Researcher: The target is an ACT domain-containing protein from Eubacteriales, possibly just one domain of it: MKKKEEKLSYYLIEASAVPKVYKKIIETKELLARDPDISIAEAVSRVGLSRSTYYKYKDSIFRFRDIDTKRPVTIHAKLVDRKGVLSGLLQLVSELGANIITINQSIPTDGIALLTLSISTQNLSVSIEELVEKAAVTDGISSFEILQG

The starting design is a 75-residue minibinder: DKDIEELLSFIEIFAKSENSGDISLEELEEVIKLINRVSDSKDPFTKQLVKVLETQLARYVEEKLGDKYTLIKIN

The predicted pose of the binder on its target:
């Protein structure tokens, strides 16, 4: 199959302005992803879409999706609420080969914010223990813990 | 690098968004323009930051704007 060379771009659009056919393309893709045994013919029939229309648009219309990686690790870290602390931590974990999946940060309490970070460790260049050690001594990080459960 | 600085700035805004109030449509447009401009970067850190920001943007739109707006990815 030929690889698409054109760049796909994001657009923010009013939900009511999205053509129904685009929504049906996405529904068909979701159905095919969810059930590996369903045929394209069955999927488009269930959605109310023709095969020809599906093939016309399938490589042009996508739902944005989170990166789904195996064995995500959840981290809780306590950060001093100071400019540059979060970015420094993200740069460190990225340099060590961690793939950052999600980031959430709490309201600071007494100048400390709780960070919940989800990462993939598949490509980590160091042990997870070494990652923790390096992160714990980084300026502005008062704790860095991996959650087991 | 100016692209990395912009990416990190918006990543922090989204990371705090539950606690700091709504992100304006103008800011969302700026994020989308940034993502679209740098999405084909070969720099590993830039690529990772783009993925993080894409995830944050999609979640924000779905959770805060989902009845009125949606995010689409097309040519």
């Amino acid at each position: 199959m030929k690889k698409k060379e054109e760049k796909l771009s994001y657009y923010l659009i009013e939900a009511s302005a999205v053509p129904k056919v685009y929504k049906k393309i996405i529904e068909t893709k979701e159905l095919l992803a969810r059930d590996p045994d369903i045929s394209i013919a069955e999927a488009v029939s269930r959605v109310g879409l023709s095969r020809s229309t599906y093939y016309k648009y399938k490589d042009s219309i996508f739902r944005f999706r989170d990166i789904d990686t195996k064995r995500p690790v959840t981290i809780h870290a306590k950060l001093v609420d100071r400019k540059g602390v979060l970015s420094g931590l993200l740069q460190l974990v990225s340099e060590l080969g961690a793939n950052i999946i999600t980031i959430n940060q709490s309201i600071p309490t007494d100048g400390i914010a709780l960070l919940t970070l989800s990462i993939s460790t598949q490509n980590l260049s160091v042990s997870i223990e070494e990652l923790v050690e390096k992160a714990a001594v980084t300026d502005g990080i008062s704790s860095f813990e991996i959650l087991q459960g | 690098d100016k692209d990395i600085e912009e990416l990190l700035s918006f990543i922090e805004i989204f990371a705090k968004s539950e606690n700091s109030g709504d992100i304006s449509l103008e800011e969302l447009e700026e994020v989308i323009k940034l993502i679209n401009r740098v999405s084909d970067s070969k720099d590993p850190f830039t690529k990772q930051l783009v993925k993080v920001l894409e995830t944050q943007l999609a979640r924000y739109v779905e959770e805060k704007l989902g009845d009125k707006y949606t995010l689409i990815k097309i040519n």

How does it sit?

Modeller: The prediction finds no reliable placement for it on the target. All structures and changes in binding here are computed, and none is confirmed by measurement.

Researcher: What does the first replacement, leucine 28 to isoleucine in the binder's second helix, do?

Modeller: It ranks about the same. Rearranging this hydrophobic side chain leaves the binder without a settled position, so the starting design remains the current lead.

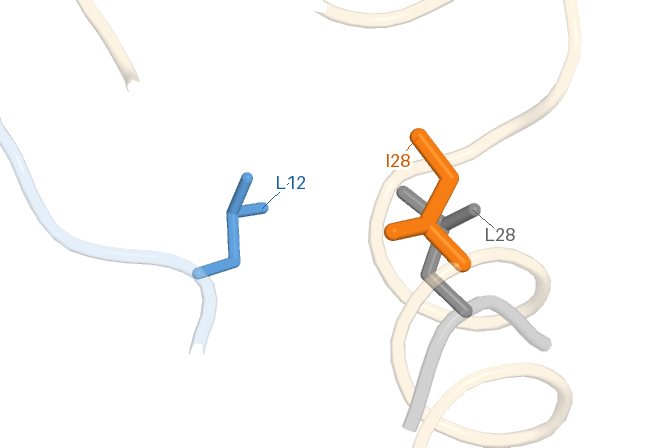
Leucine 28 to isoleucine near target Leu12, with the old side chain gray, the new one orange and target residues blue. Here and below, any dashes link polar atoms that lie close in one sampled model; a bond that most other predictions lack is treated as absent in the text.

Researcher: And alanine 58 to histidine, in the third helix?

Modeller: That ranks far higher and becomes the current lead. The binder now has a defined pose, with His58 hydrogen bonding to target Tyr10 and resting against Tyr10 and Phe64. A polar ring plausibly suits this aromatic patch, offering surface and a hydrogen bond that alanine's methyl cannot.

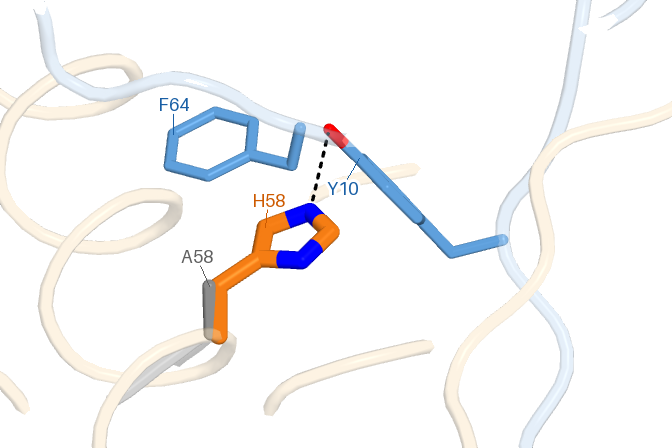
Alanine 58 to histidine, with target Tyr10 and Phe64.

Researcher: What about lysine 73 to leucine, in the binder's strand?

Modeller: It is predicted to bind better, and is kept. Lysine already touches target Leu8, Ser9 and Tyr10. Leucine adds Phe62, Phe64 and Arg65, plus a backbone hydrogen bond with Phe62. This largely hydrophobic site probably prefers an uncharged side chain. Elsewhere, binder Glu54 gains a salt bridge to target Arg65.

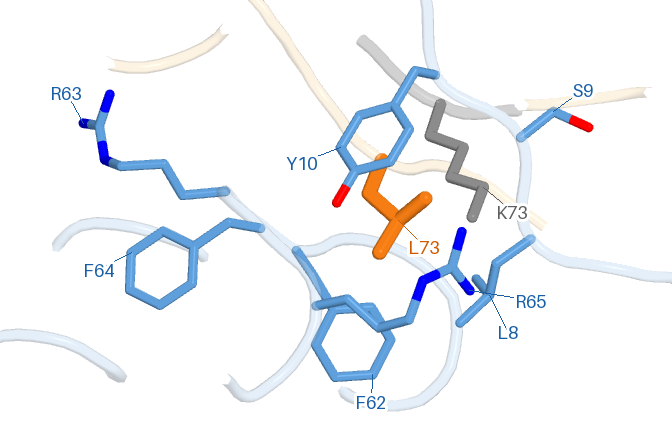
Lysine 73 to leucine, with target Leu8, Tyr10, Phe62, Phe64 and Arg65.

Researcher: Serine 9 to aspartate, in the first helix?

Modeller: The ranking is essentially unchanged, so serine stays. Neither residue makes lasting contact with the target.

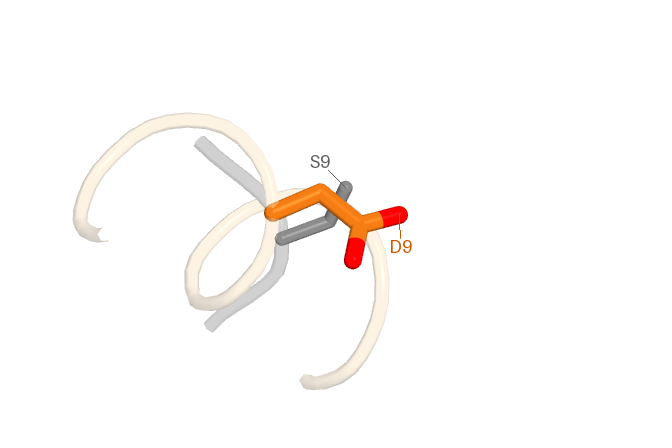
Serine 9 to aspartate, with no target residue close enough to draw.

Researcher: The next step pairs lysine 16 to arginine with isoleucine 72 to leucine.

Modeller: Predicted affinity is about level, and neither is adopted. In the first helix, Arg16 adds a salt bridge to target Asp81. In the strand, Leu72 keeps the backbone bond to target Tyr11 but trades Val18 and Ile26 for Ile13. A gain and a loss may cancel, or both may be negligible.

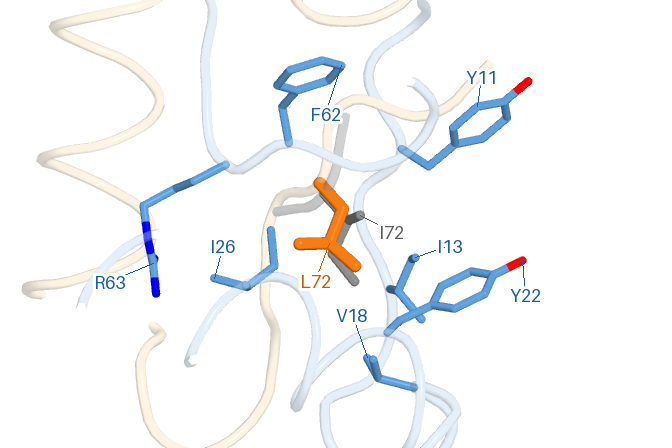
Isoleucine 72 to leucine, with target Tyr11, Ile13, Val18 and Ile26.

Researcher: How about leucine 28 to isoleucine, isoleucine 35 to leucine, isoleucine 72 to lysine and leucine 73 to aspartate together?

Modeller: The variant ranks far lower and is discarded. It loses its defined pose altogether. Charges now replace the strand residues that lay against target Val18, Ile26 and Phe62, a likely cause, though the second helix changes too, including Ile35 beside target Tyr10.

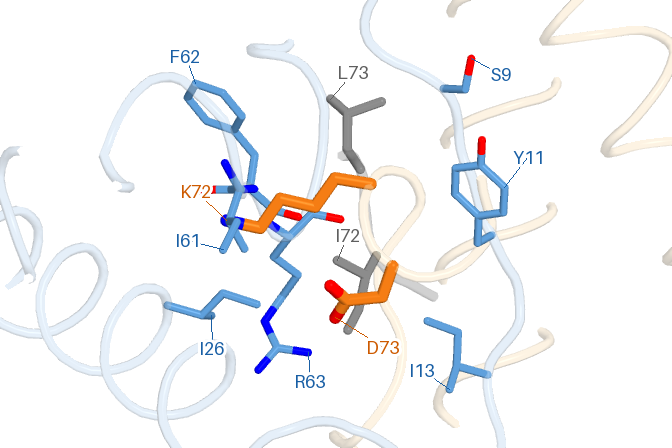
Leucine 73 to aspartate and isoleucine 72 to lysine, laid onto the earlier pose near target Tyr11, Ile26 and Phe62.

Researcher: Glutamine 48 to glycine with glutamate 54 to alanine, both in the third helix?

Modeller: They are predicted to impair binding greatly, so the current lead stands. Gln48 hydrogen bonds to the backbone of target Ala98 and Ile100, which glycine has no side chain to reach. Ala54 still touches target Tyr10 but cannot form the salt bridge to Arg65. Either loss could matter, and glycine may also loosen the helix.

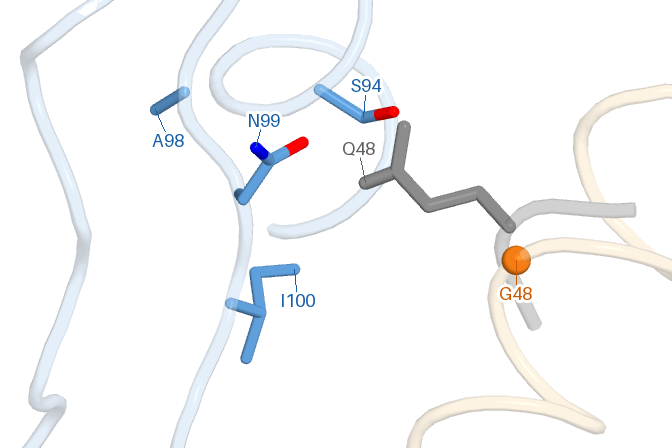
Glutamine 48 to glycine, with target Ser94, Ala98, Asn99 and Ile100.

Researcher: Now the first helix takes aspartate 3 to glutamate, leucine 8 to valine, lysine 16 to arginine and serine 20 to threonine.

Modeller: This ranks higher, and all four carry forward. Lys16 simply lies against target Gln105, while arginine also hydrogen bonds to it, reaches Pro108 and forms a salt bridge with Asp81. Thr20 picks up target Ile107, Val8 keeps leucine's contact with Ser87, and position 3 still has no steady partner. Arginine looks useful, but its earlier pairing brought no gain, so credit stays with the group.

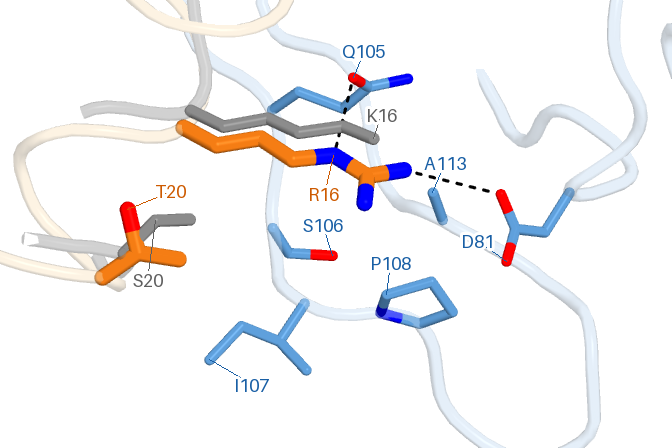
Lysine 16 to arginine and serine 20 to threonine, with target Asp81, Gln105, Ile107 and Pro108.

Researcher: Does serine 9 to aspartate behave differently in this background?

Modeller: Again it ranks about the same and is left out. Despite small shifts elsewhere, position 9 still does not engage the target.

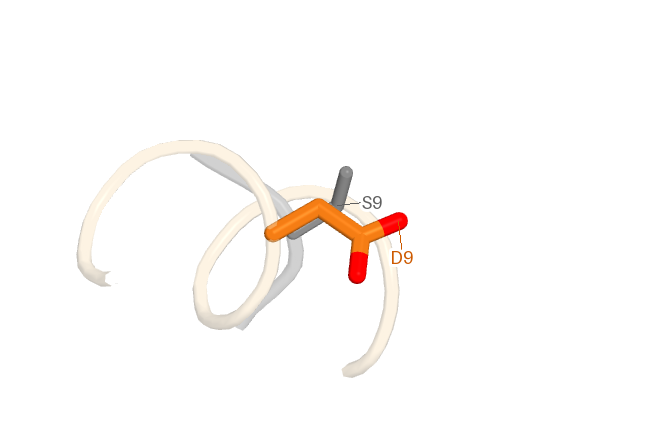
Serine 9 to aspartate, with no target residue within drawing range.

Researcher: Glutamate 12 to alanine, in the same helix?

Modeller: Predicted affinity is lower, so glutamate stays. It lies against target Leu86, which alanine only grazes. The carbon stem of a charged side chain can cover a hydrophobic neighbour, and that may be its job here.

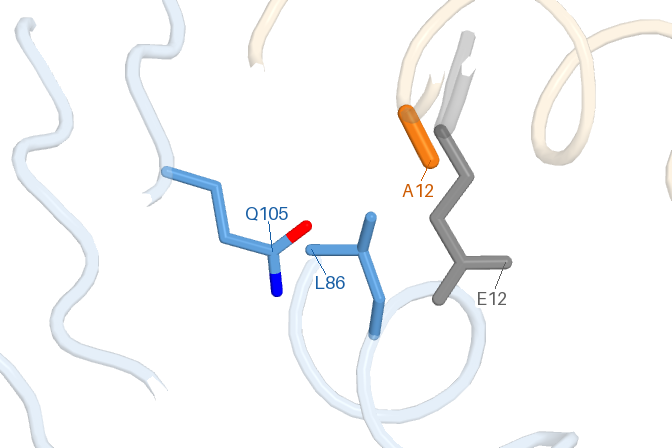
Glutamate 12 to alanine, with target Leu86 and Gln105.

Researcher: What of leucine 25 to phenylalanine with isoleucine 74 to lysine?

Modeller: The pair is predicted to bind worse and is dropped. Phe25, in the second helix, makes fuller contact with target Leu12. Lys74 keeps the strand's backbone bond to target Ser9 but loses Tyr22, and binder Glu54 loses its salt bridge. Lysine may suit those tyrosine surroundings less well than isoleucine, though it is not tested alone.

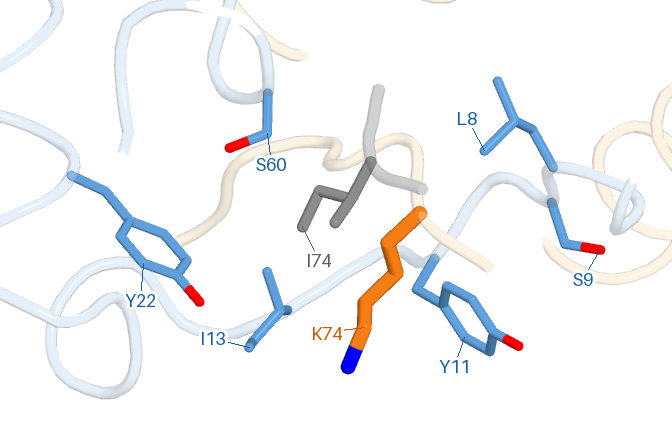
Isoleucine 74 to lysine, with target Ser9, Tyr11 and Tyr22.

Researcher: Lysine 51 to glutamate, in the third helix?

Modeller: It ranks lower, and lysine is retained. Only a faint contact with target Asn99 disappears, which hardly explains the result. The charge reversal itself may matter.

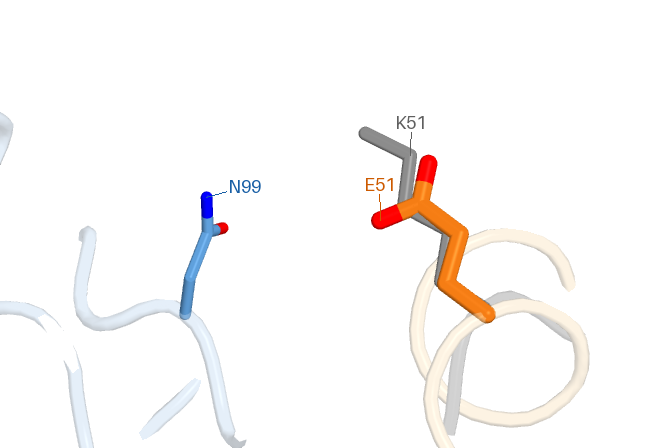
Lysine 51 to glutamate, with target Asn99.

Researcher: And valine 8 to glycine?

Modeller: That is predicted to impair binding, so valine stays. Both leucine and valine reach target Ser87, while glycine does not. Its flexibility may also destabilize the first helix.

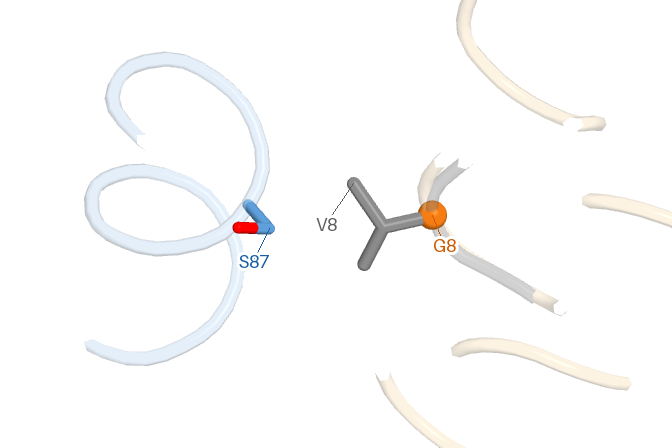
Valine 8 to glycine, with target Ser87.

Researcher: Take alanine 15 to valine, arginine 37 to phenylalanine, glutamate 54 to aspartate and leucine 73 to valine.

Modeller: Together they rank far lower and are rejected. Val15 loses target Asn104, and Phe37 gives up a marginal contact with Lys7. Asp54 hydrogen bonds to target Tyr10 but no longer bridges to Arg65, while Val73 loses Ser9, Phe64 and Arg65. Shorter side chains at 54 and 73 may fall short of their partners, but blame cannot be assigned singly.

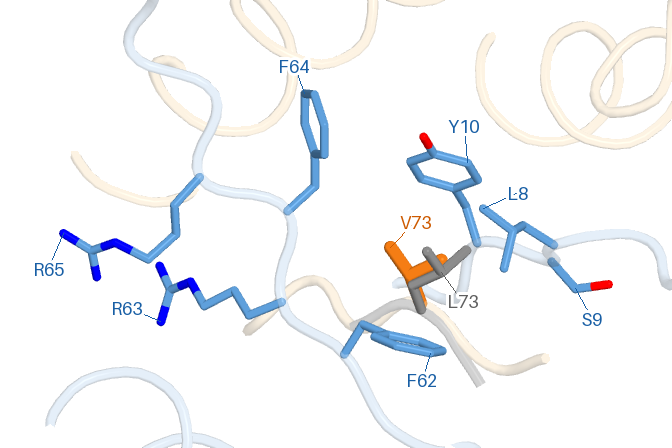
Leucine 73 to valine, with target Ser9, Tyr10, Phe62, Phe64 and Arg65.

Researcher: Phenylalanine 45 to lysine with threonine 70 to valine?

Modeller: Predicted affinity is higher, making this the current lead. In the strand, Val70 keeps the backbone bond to target Ile13 and adds contact with target Ala15, plausibly helped by a methyl replacing the hydroxyl. In the third helix, Lys45 keeps target Gln91 but gives up Leu90 and Ser94, while binder Gln56 and Arg59 gain contact with target Ile101. Either replacement could be responsible.

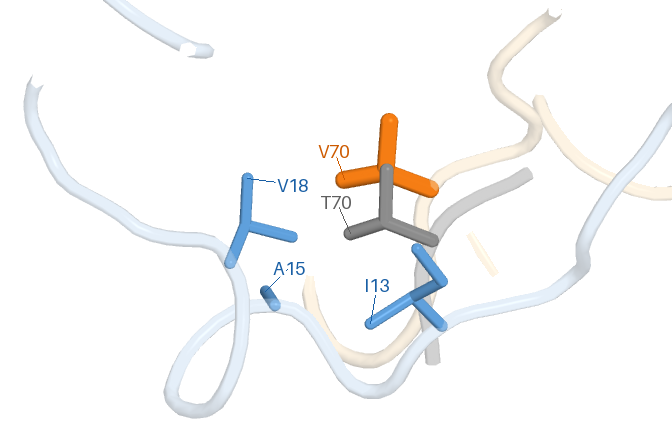
Threonine 70 to valine, with target Ile13, Ala15 and Val18.

Researcher: What happens with isoleucine 32 to tryptophan and histidine 58 to tryptophan?

Modeller: The design is predicted to bind far worse, so both are set aside. Trp58 keeps target Phe64 but loses Tyr10, hydrogen bond included. Trp32, in the second helix, bonds to the backbone of target Tyr10 but loses Leu12, and binder Asn36 loses its own bond to that backbone. Two bulky rings may be too much around this tyrosine.

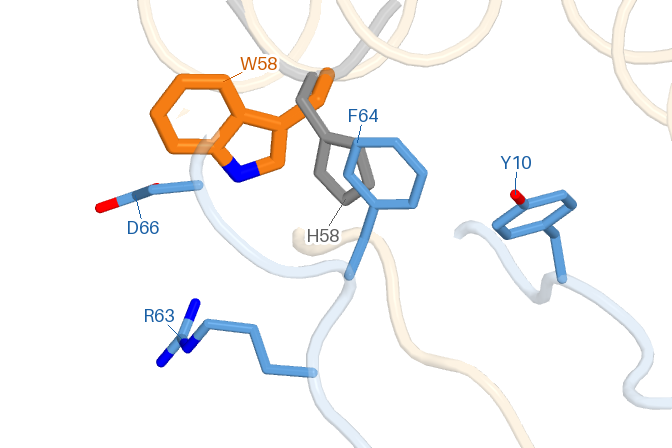
Histidine 58 to tryptophan, with target Tyr10 and Phe64.

Researcher: Threonine 55 to serine, in the third helix?

Modeller: It ranks lower, so threonine remains. Threonine touches target Ile67 and Ile101, serine only Ile67, and binder Arg59 also loses Ile101. The methyl group probably helps fill the space between those isoleucines.

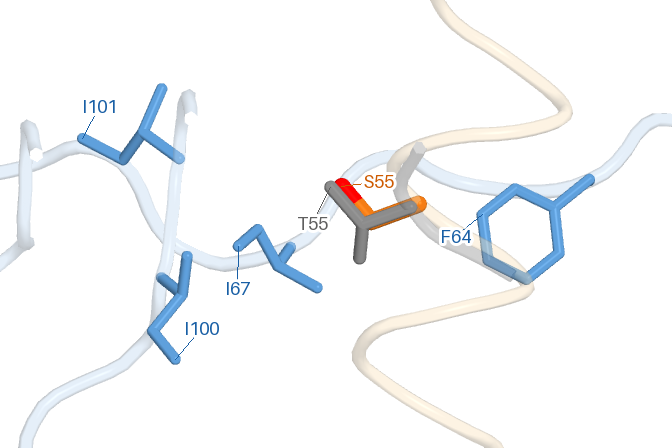
Threonine 55 to serine, with target Ile67 and Ile101.

Researcher: And serine 39 to tryptophan, arginine 59 to glutamate, isoleucine 72 to glycine and asparagine 75 to histidine?

Modeller: Predicted affinity is far lower, and none is kept. Trp39 gains contact with target Lys7 and Leu8, but Glu59 only brushes Ile101 and Thr102. Gly72 keeps its backbone bond while losing target Val18 and Ile26, and the terminal His75 loses Glu6 and Ser60. These losses plausibly add up, with no single culprit isolated.

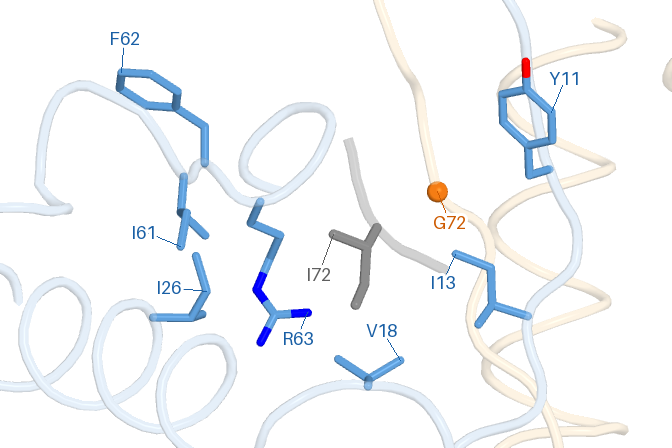
Isoleucine 72 to glycine, with target Tyr11, Val18 and Ile26.

Researcher: Which design is best overall?

Modeller: The current lead, which ranks far higher than the start and has a confidently predicted interface. It carries Glu3, Val8, Arg16, Thr20, Lys45, His58, Val70 and Leu73: DKEIEELVSFIEIFARSENTGDISLEELEEVIKLINRVSDSKDPKTKQLVKVLETQLHRYVEEKLGDKYVLILIN

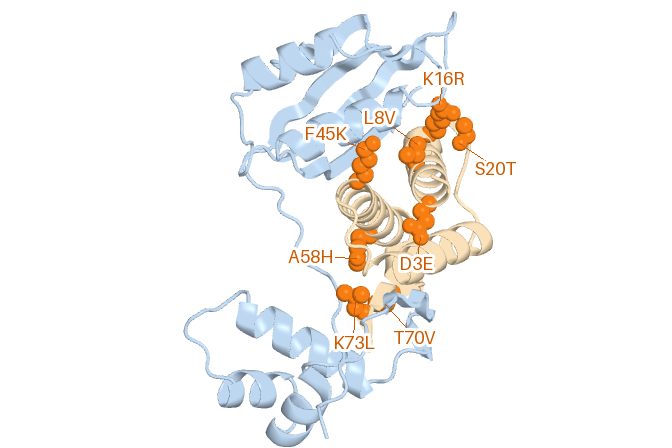
The final complex, with the target pale blue, the binder pale orange and side chains that differ from the start as orange spheres.

Researcher: So what does this target want from a binder?

Modeller: The predictions favor a strand that pairs its backbone with target Ser9, Tyr11 and Ile13 and carries hydrophobic side chains, here binder Val70, Ile72, Leu73 and Ile74. Around target Tyr10 and Phe64, they favor a modest polar ring at binder position 58, with Ile32 nearby and Glu54 long enough to reach target Arg65. His58 and Leu73 have the clearest support, since each improves the ranking alone.

Along the binder's helices, single replacements support Val8 against target Ser87, the long Glu12 against Leu86, Lys51 near Asn99 and the methyl-bearing Thr55 between Ile67 and Ile101. Binder Arg16 beside target Gln105 and Arg59 beside Ile101 also contribute contacts, though neither is tested alone.

The predictions disfavor trimming side chains that touch the target and making position 51 acidic. On the less certain evidence of combined replacements, they also disfavor charges at strand positions 72 to 74 and tryptophans crowded around target Tyr10.